# Reading a nanobody interface with ribosomal protein bS20

The target, small ribosomal subunit protein bS20 from the Terrabacteria group: MPQRAHMEKHLRQTRKRTLRNRTRRRDMKEAVRAVVEAAQAGNADAVKGALPQAQQAIDKAARHGIIHPNTAGRRKSRLVARVRRMLEQE

The starting nanobody: QVQLVESGGGLVQAGGSLRLSCAASGFTISEAGIHWYRQAPGKEREWVAAITGRSGRTHYADSVKGRFTISRDNAKNTVYLQMNSLKPEDTAVYYCNVVRVERDGILDFYWGQGTQVTVSS

A model of the two together, with the target as the first chain:
Amino acid sequence: MPQRAHMEKHLRQTRKRTLRNRTRRRDMKEAVRAVVEAAQAGNADAVKGALPQAQQAIDKAARHGIIHPNTAGRRKSRLVARVRRMLEQE
Amino acid sequence: QVQLVESGGGLVQAGGSLRLSCAASGFTISEAGIHWYRQAPGKEREWVAAITGRSGRTHYADSVKGRFTISRDNAKNTVYLQMNSLKPEDTAVYYCNVVRVERDGILDFYWGQGTQVTVSS
């Protein structure tokens, strides 16, 4: 019966990890959306508060293997460029 | 150096109008986003309106939509805030501001000294 108990523990831990990863992906997407919505509204103060949170969420997703580290860098760079375009140039 | 100077504030009765001016130097207003903010006594500073640099697209806070209009005159390097249907709750010091977004995502805000708007009931 030790193998059965080990299997049940593994399944429980896998389900817990899957839920955490889904939550982190959702948090990243919501944080990015908040930045874009604030920038579309021209609200630079809201962007100042939201942009670090989105960058942190992207980095956290990379630390937990949800996205590749190279993807995280590219996503942050593109987000900053998009925000700059919306607030300064467009 | 970036400099912004607000003018046009004053005392006005409720329902009246004022036009604020923001004269810019050290950059070209058609190349930067310009914002208006306001701060009433004892309150936090509140964003009011914005005009984007190249396209001149305008944005407004819900509290001022339909009453305030942001515009610009590129030849004078000046941004305006036309304020109509003024209410006592519009009483504040009004600031114009330019924002720069650095490559790392840090936003730098450059402020004018402000102009007082007082709306009597």

The site spans target helix residues from A44 to Q55 and from V80 to Q89, plus the terminal E90. The binder's CDR3 lies against the helices, while CDR1 and CDR2 meet the chain's end. Numbering is sequential along each chain, not by an antibody scheme.

All structures and verdicts here come from computation, not measurement. Each mutant alters the binder and is compared with the reference, the best design so far.

## CDR1, CDR2 and the target's chain end

Does G33->F/R57->K help, hurt or make no difference?

It is predicted to hurt. In the reference, G33 of CDR1 forms backbone hydrogen bonds with target L87 and E88, while R57 of CDR2 has no lasting contact. The mutant cannot be placed reliably, so the cause is uncertain, though a rigid ring may sit awkwardly so near the target's backbone.

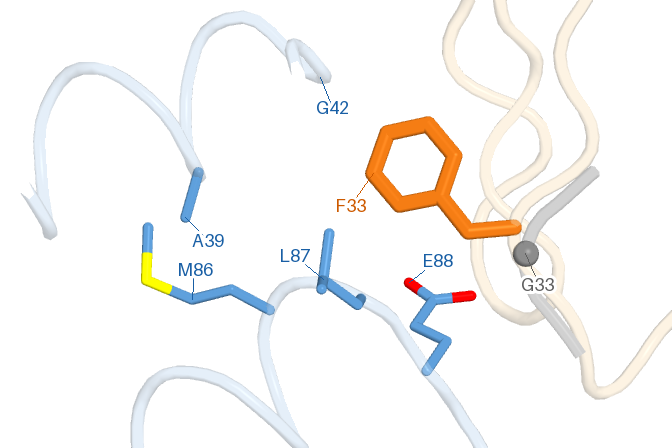
G33->F near target M86, L87 and E88, with the old side chain gray, the new one orange and target residues blue. The close-ups each come from a single predicted structure, whose polar contacts are dashed; the text counts only contacts that most of the models share.

With R54->L/H59->Q, does the binder become less sticky?

No, it is predicted to be about equally sticky. In CDR2, position 54 loses its backbone hydrogen bond with target Q89, and position 59 lets go of target Q40, A41 and G42. These contacts appear dispensable.

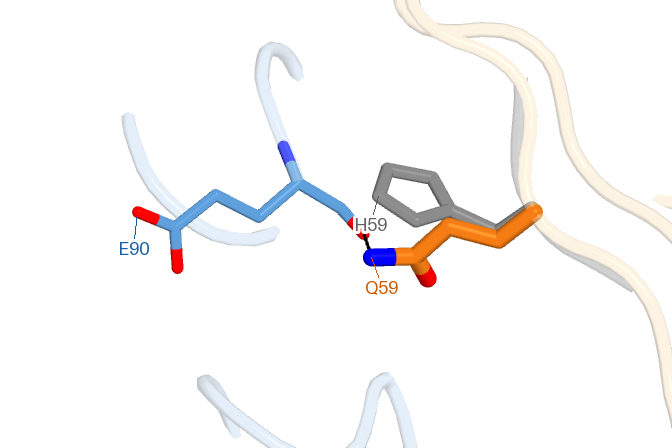
H59->Q with target E90, the old binder laid onto the new pose.

Would G33->L/D104->Q tighten or loosen the grip?

Loosen it, by prediction. The reference bonds to target L87 and E88 through the backbone of G33, and to target Q55 through that of D104 in CDR3. The mutant's pose is too uncertain to show which mutation matters.

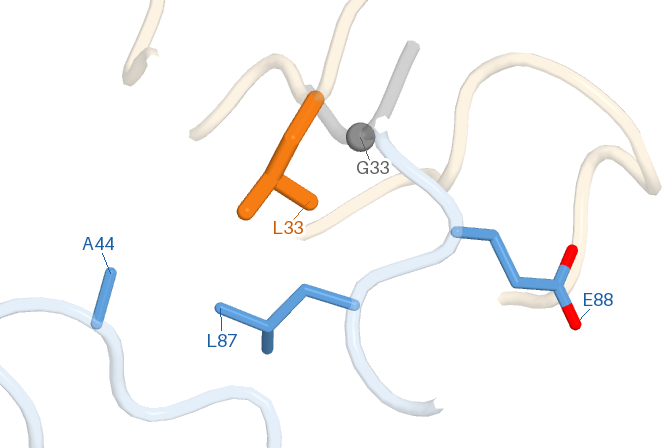
G33->L near target A44, L87 and E88.

Does T52->S/R100->E leave binding better or worse?

Worse, as modelled, and no dependable pose emerges. T52 of CDR2 rests against target E90 and bonds to its backbone, while R100 of CDR3 grazes target E88. Losing threonine's methyl group could cost packing, and a glutamate could repel E88.

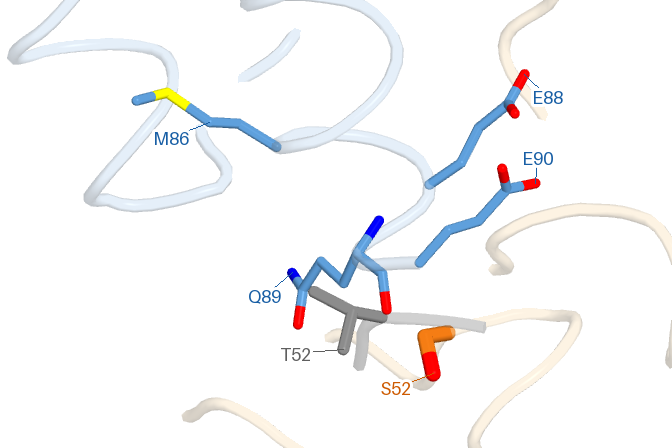
T52->S near target E88, Q89 and E90.

Is I29->V/R103->E a favourable change?

It is predicted to be neutral. Position 29 in CDR1 stays off the target, and position 103 in CDR3 only brushes target V80 with either charge. Binder T52 shifts its packing from target E90 to L87 at no evident cost.

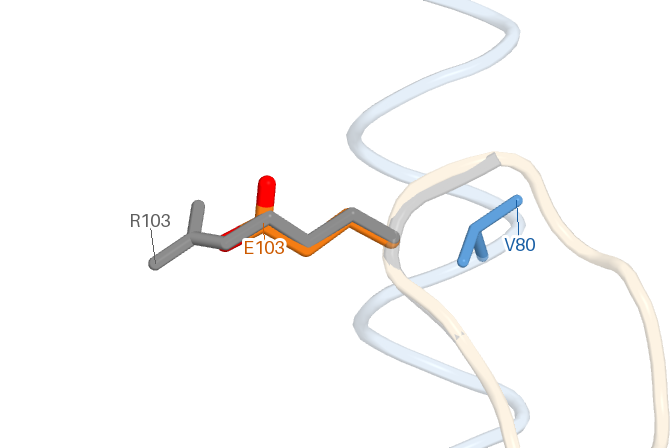
R103->E beside target V80.

Is binding enhanced by S55->A/E102->D?

No, predicted binding is essentially unaltered. Alanine lacks a hydroxyl, and position 55 in CDR2 loses its hydrogen bond to the backbone of target E90. Position 102 in CDR3 still skims target V80. Even lost packing of binder T52 on target E90, and binder V101 on target V83, is tolerated.

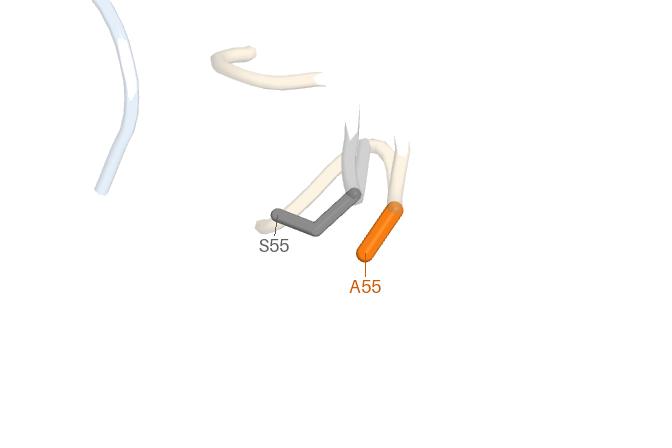
S55->A, with the old binder laid onto the new pose and no target residue close enough to draw.

## The flanks of the binding loops

How does A32->Q/D104->T rate: helpful, harmful or neutral?

Helpful, by prediction, and this mutant becomes the reference. Position 32 in CDR1 still only grazes target E88, and T104 keeps the backbone hydrogen bond to target Q55. The contacts do not explain the gain, and neither mutation can be credited alone.

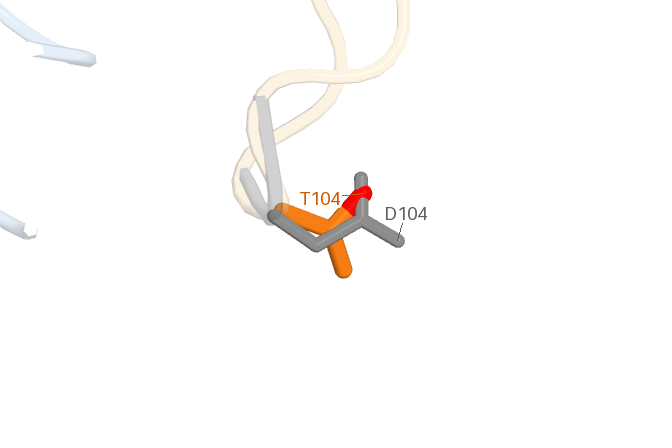
D104->T, with no target residue close enough to draw.

Does E31->Q/E102->M make the binder less sticky?

No, its computed stickiness is about the same. Q31 in CDR1 lightly touches target E88 but no longer Q89, and M102 skims target V80 as glutamate does. Both positions seem too peripheral for their charges to matter much.

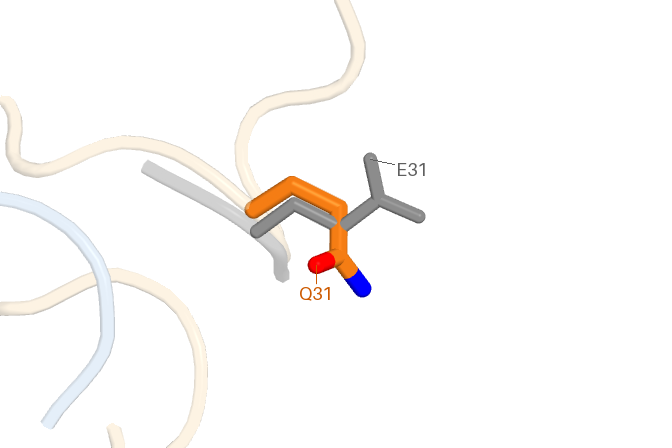
E31->Q, with no target residue close enough to draw.

Would the grip tighten or loosen with R54->T/R100->N?

It is expected to loosen. Position 54 gives up its packing and backbone hydrogen bond with target Q89, and N100 loses touch with target E88. Binder V101 switches its backbone bond from target E88 to R84. Since R54->L is tolerated in an earlier mutant, that switch or the loss of R100 may matter more than the Q89 bond.

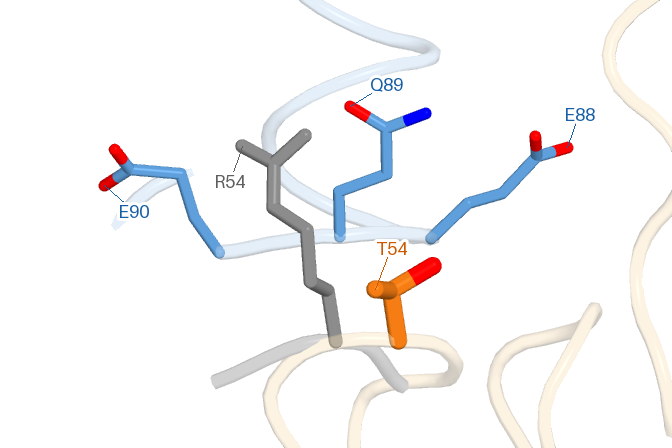
R54->T near target E88, Q89 and E90.

Is binding better or worse after R54->S/G105->R?

Far worse, by prediction, with no trustworthy pose. In the reference, R54 holds target Q89, and G105 in CDR3 lies just against target L51, Q55 and V80. Arginine may crowd that spot or prevent a turn that glycine allows.

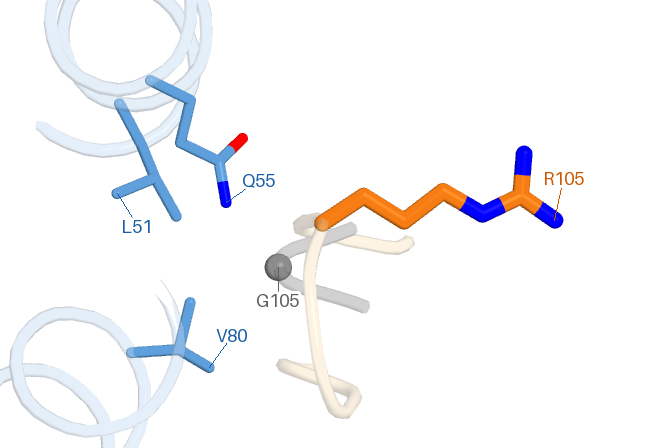
G105->R near target L51, Q55 and V80.

## CDR3 and CDR1 along the target's last helix

Is S55->Y/V101->P favourable for binding?

No, it is predicted to be strongly unfavourable, and its placement is unresolved. In the reference, S55 bonds to target E90, while V101 leans on target R84 and forms a backbone hydrogen bond to E88. Proline has no backbone NH to donate, which makes it a likely culprit, although the bulky tyrosine could contribute.

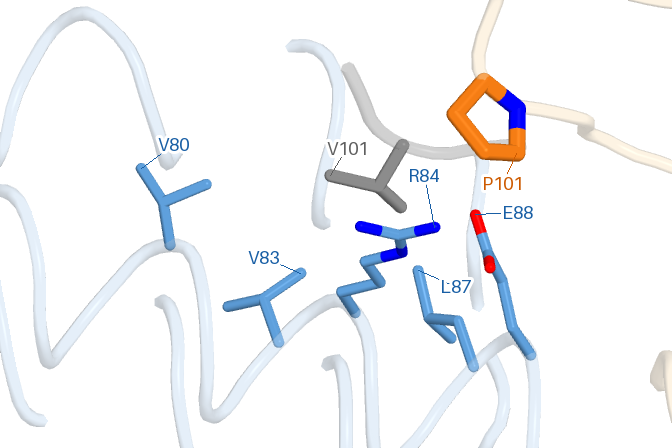
V101->P near target V83, R84, L87 and E88, the mutant laid onto the earlier design's pose.

Does G33->K/R103->E enhance binding?

Yes, predicted binding is greatly enhanced, and this mutant becomes the reference. Where G33 offers a backbone bond to target L87, K33 bonds backbone to backbone with E88, lies along E88 and E90, and hydrogen-bonds to the E90 backbone. Binder V101 gains packing with target L87, and binder L107 with A44 and L87, while binder H35 and Y37 release target G42 and D45.

E103 still only brushes target V80, and R103->E appears earlier in a neutral mutant, so lysine is the probable source. Its flexible chain and positive tip plausibly suit this acidic stretch.

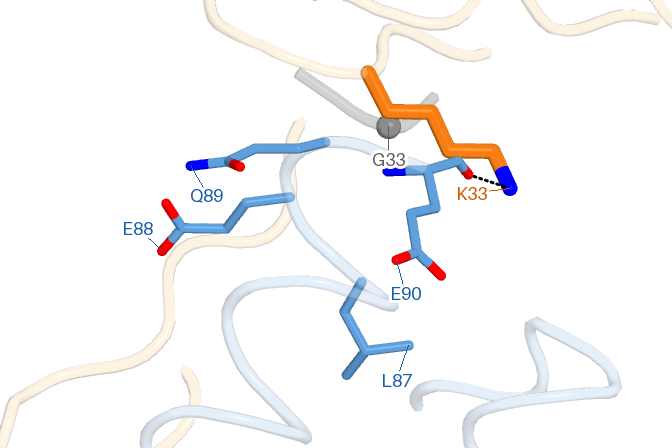
G33->K near target L87, E88, Q89 and E90.

Does I106->T/D108->N help, hurt or do neither?

Neither, according to the prediction. These CDR3 positions make no persistent target contact before or after, which probably explains their tolerance.

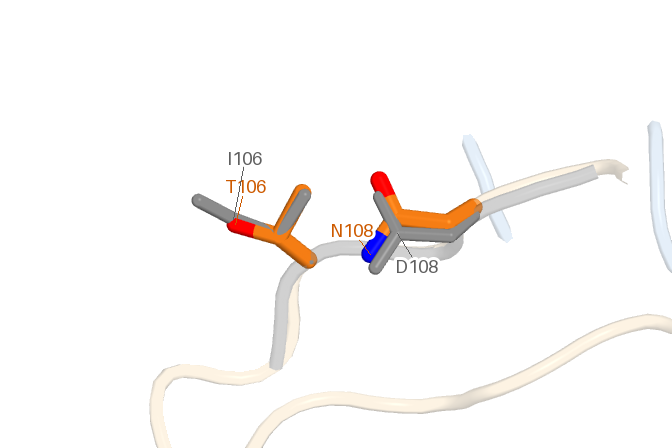
I106->T/D108->N, with no target residue close enough to draw.

With R100->H/V101->I, is the binder less sticky?

Yes, it is predicted to be far less sticky. H100 gains a hydrogen bond to target E88, I101 keeps valine's contacts and adds a backbone bond to target R84, and binder R45 forms a salt bridge with target D45. Yet binder V99 loses target A44, and binder L107 loses A44 and L87. The new polar bonds apparently cannot replace that hydrophobic packing.

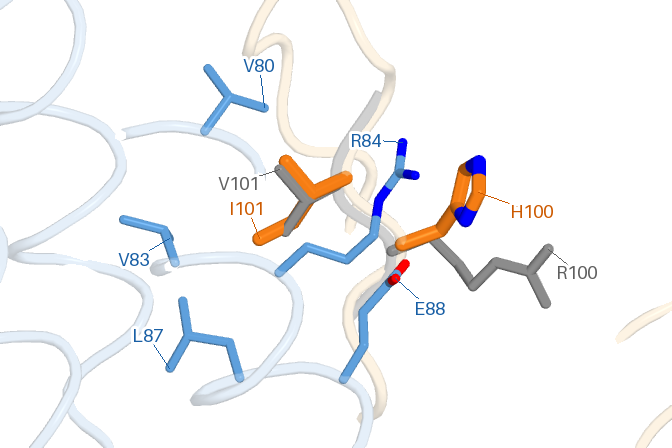
R100->H/V101->I near target V83, R84, L87 and E88.

Would K33->V/E103->T tighten or loosen the hold?

Loosen it, as computed. V33 keeps the backbone bond with target E88 and nestles against E88, Q89 and E90, but loses the hydrogen bond to E90. T103 remains marginal beside target V80. Packing alone seems a poor substitute for lysine's polar reach.

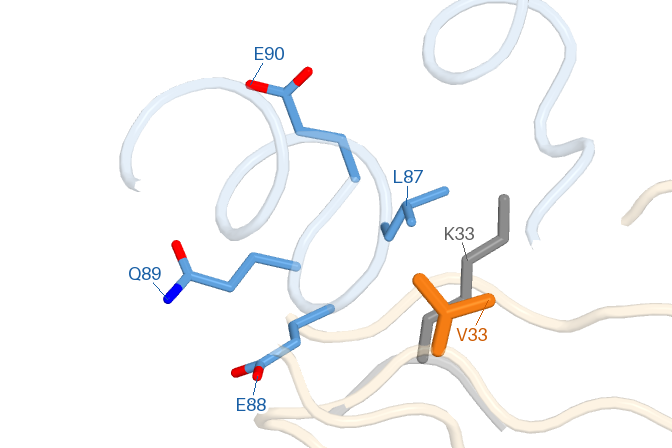
K33->V near target E88, Q89 and E90.

Does K33->H/E103->Y leave the binder better or worse off?

Far worse off, by prediction. H33 touches target L87 and E90 but loses the hydrogen bonds to E88 and E90, and binder L107 parts from target L87. Y103 merely skims target V80, so the short, rigid histidine is the likelier cause.

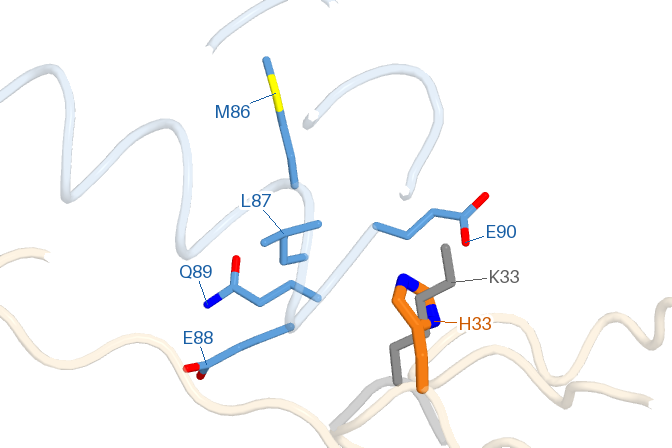
K33->H near target L87, E88 and E90.

Would V101->L/G105->Y be a favourable change?

No, it is modelled as highly unfavourable, with no reliable pose. V101 sits against target V83, R84 and L87, and G105 lies close to target L51, Q55 and V80. Enlarging both may leave CDR3 unable to settle against the helices.

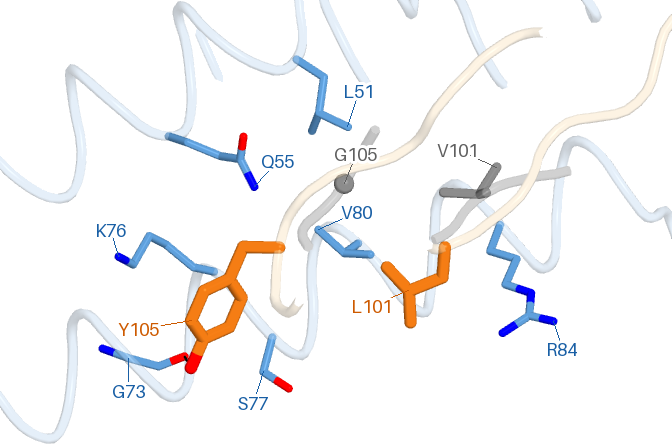
V101->L/G105->Y near target L51, Q55, V80 and R84.

Is binding enhanced in V99->I/V101->I?

No, predicted binding is greatly diminished. I99 in CDR3 only grazes target A44, where valine fits snugly. I101 adds packing with target E88 and a backbone bond to R84, but binder L107 loses target L87. That loss accompanies both I101 mutants, suggesting that the extra carbon displaces the loop.

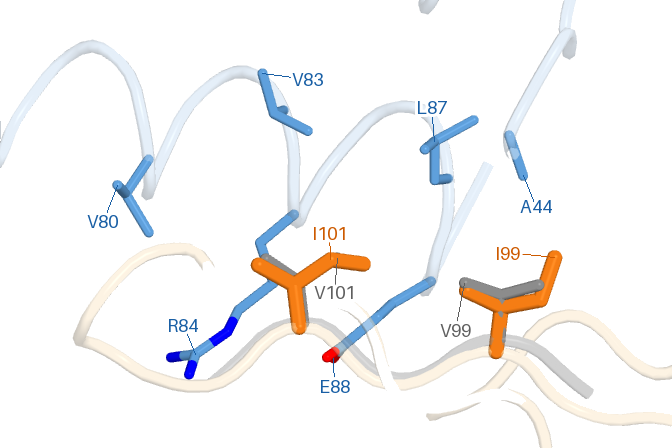
V99->I/V101->I near target A44, V83, R84, L87 and E88.

Is K33->R/E102->L helpful, harmful or neutral?

Harmful, as predicted. R33 keeps the hydrogen bonds to target E88 and E90 but no longer lies against them, and binder L107 loses target L87. L102 stays peripheral beside target V80. Lysine's shape therefore seems to matter along with its charge.

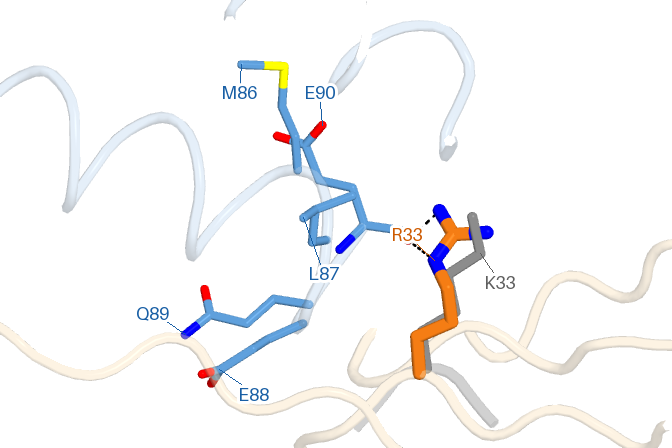
K33->R near target L87, E88 and E90.

## What the target wants from a binder

The best design carries A32->Q/G33->K/R103->E/D104->T and is predicted to bind far better than the start, through a confidently modelled interface.

Its sequence: QVQLVESGGGLVQAGGSLRLSCAASGFTISEQKIHWYRQAPGKEREWVAAITGRSGRTHYADSVKGRFTISRDNAKNTVYLQMNSLKPEDTAVYYCNVVRVEETGILDFYWGQGTQVTVSS

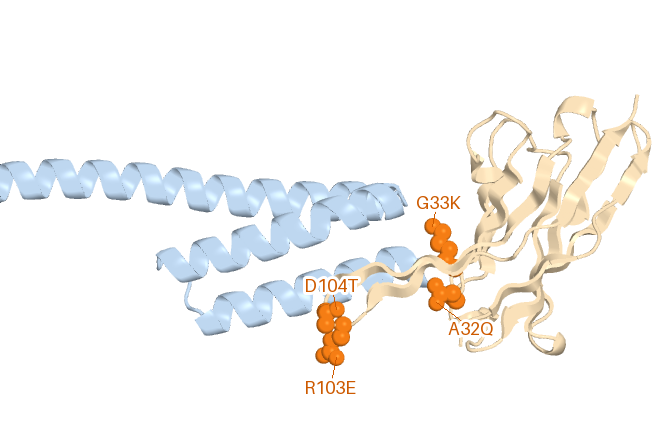
The whole final complex, with the target pale blue, the binder pale orange and side chains that differ from the start as orange spheres.

At the target's acidic end, the predictions favour lysine at binder position 33, which both hydrogen-bonds and packs with target E88 and E90. Mutants with valine, histidine or arginine there fall short. In the final model, binder Q32 also bonds to the backbone of target E88, and binder T52 rests against target E90.

Along the helices, they favour closely fitted hydrophobic side chains in CDR3: V99 on target A44, V101 on target V83, R84 and L87, L107 on target A44, V47, K48 and L87, and F109 on target A44 and K48. Backbone hydrogen bonds from binder V101 to target E88 and from binder T104 to target Q55 complete the hold. Binder positions 29, 31, 102, 103, 106 and 108 look tolerant.

Because the mutations come in pairs, the cautions are inferences. The predictions favour keeping R100 and avoiding larger residues or proline at 101, bulk at 105, and any change that pulls binder L107 off target L87, even when it adds hydrogen bonds.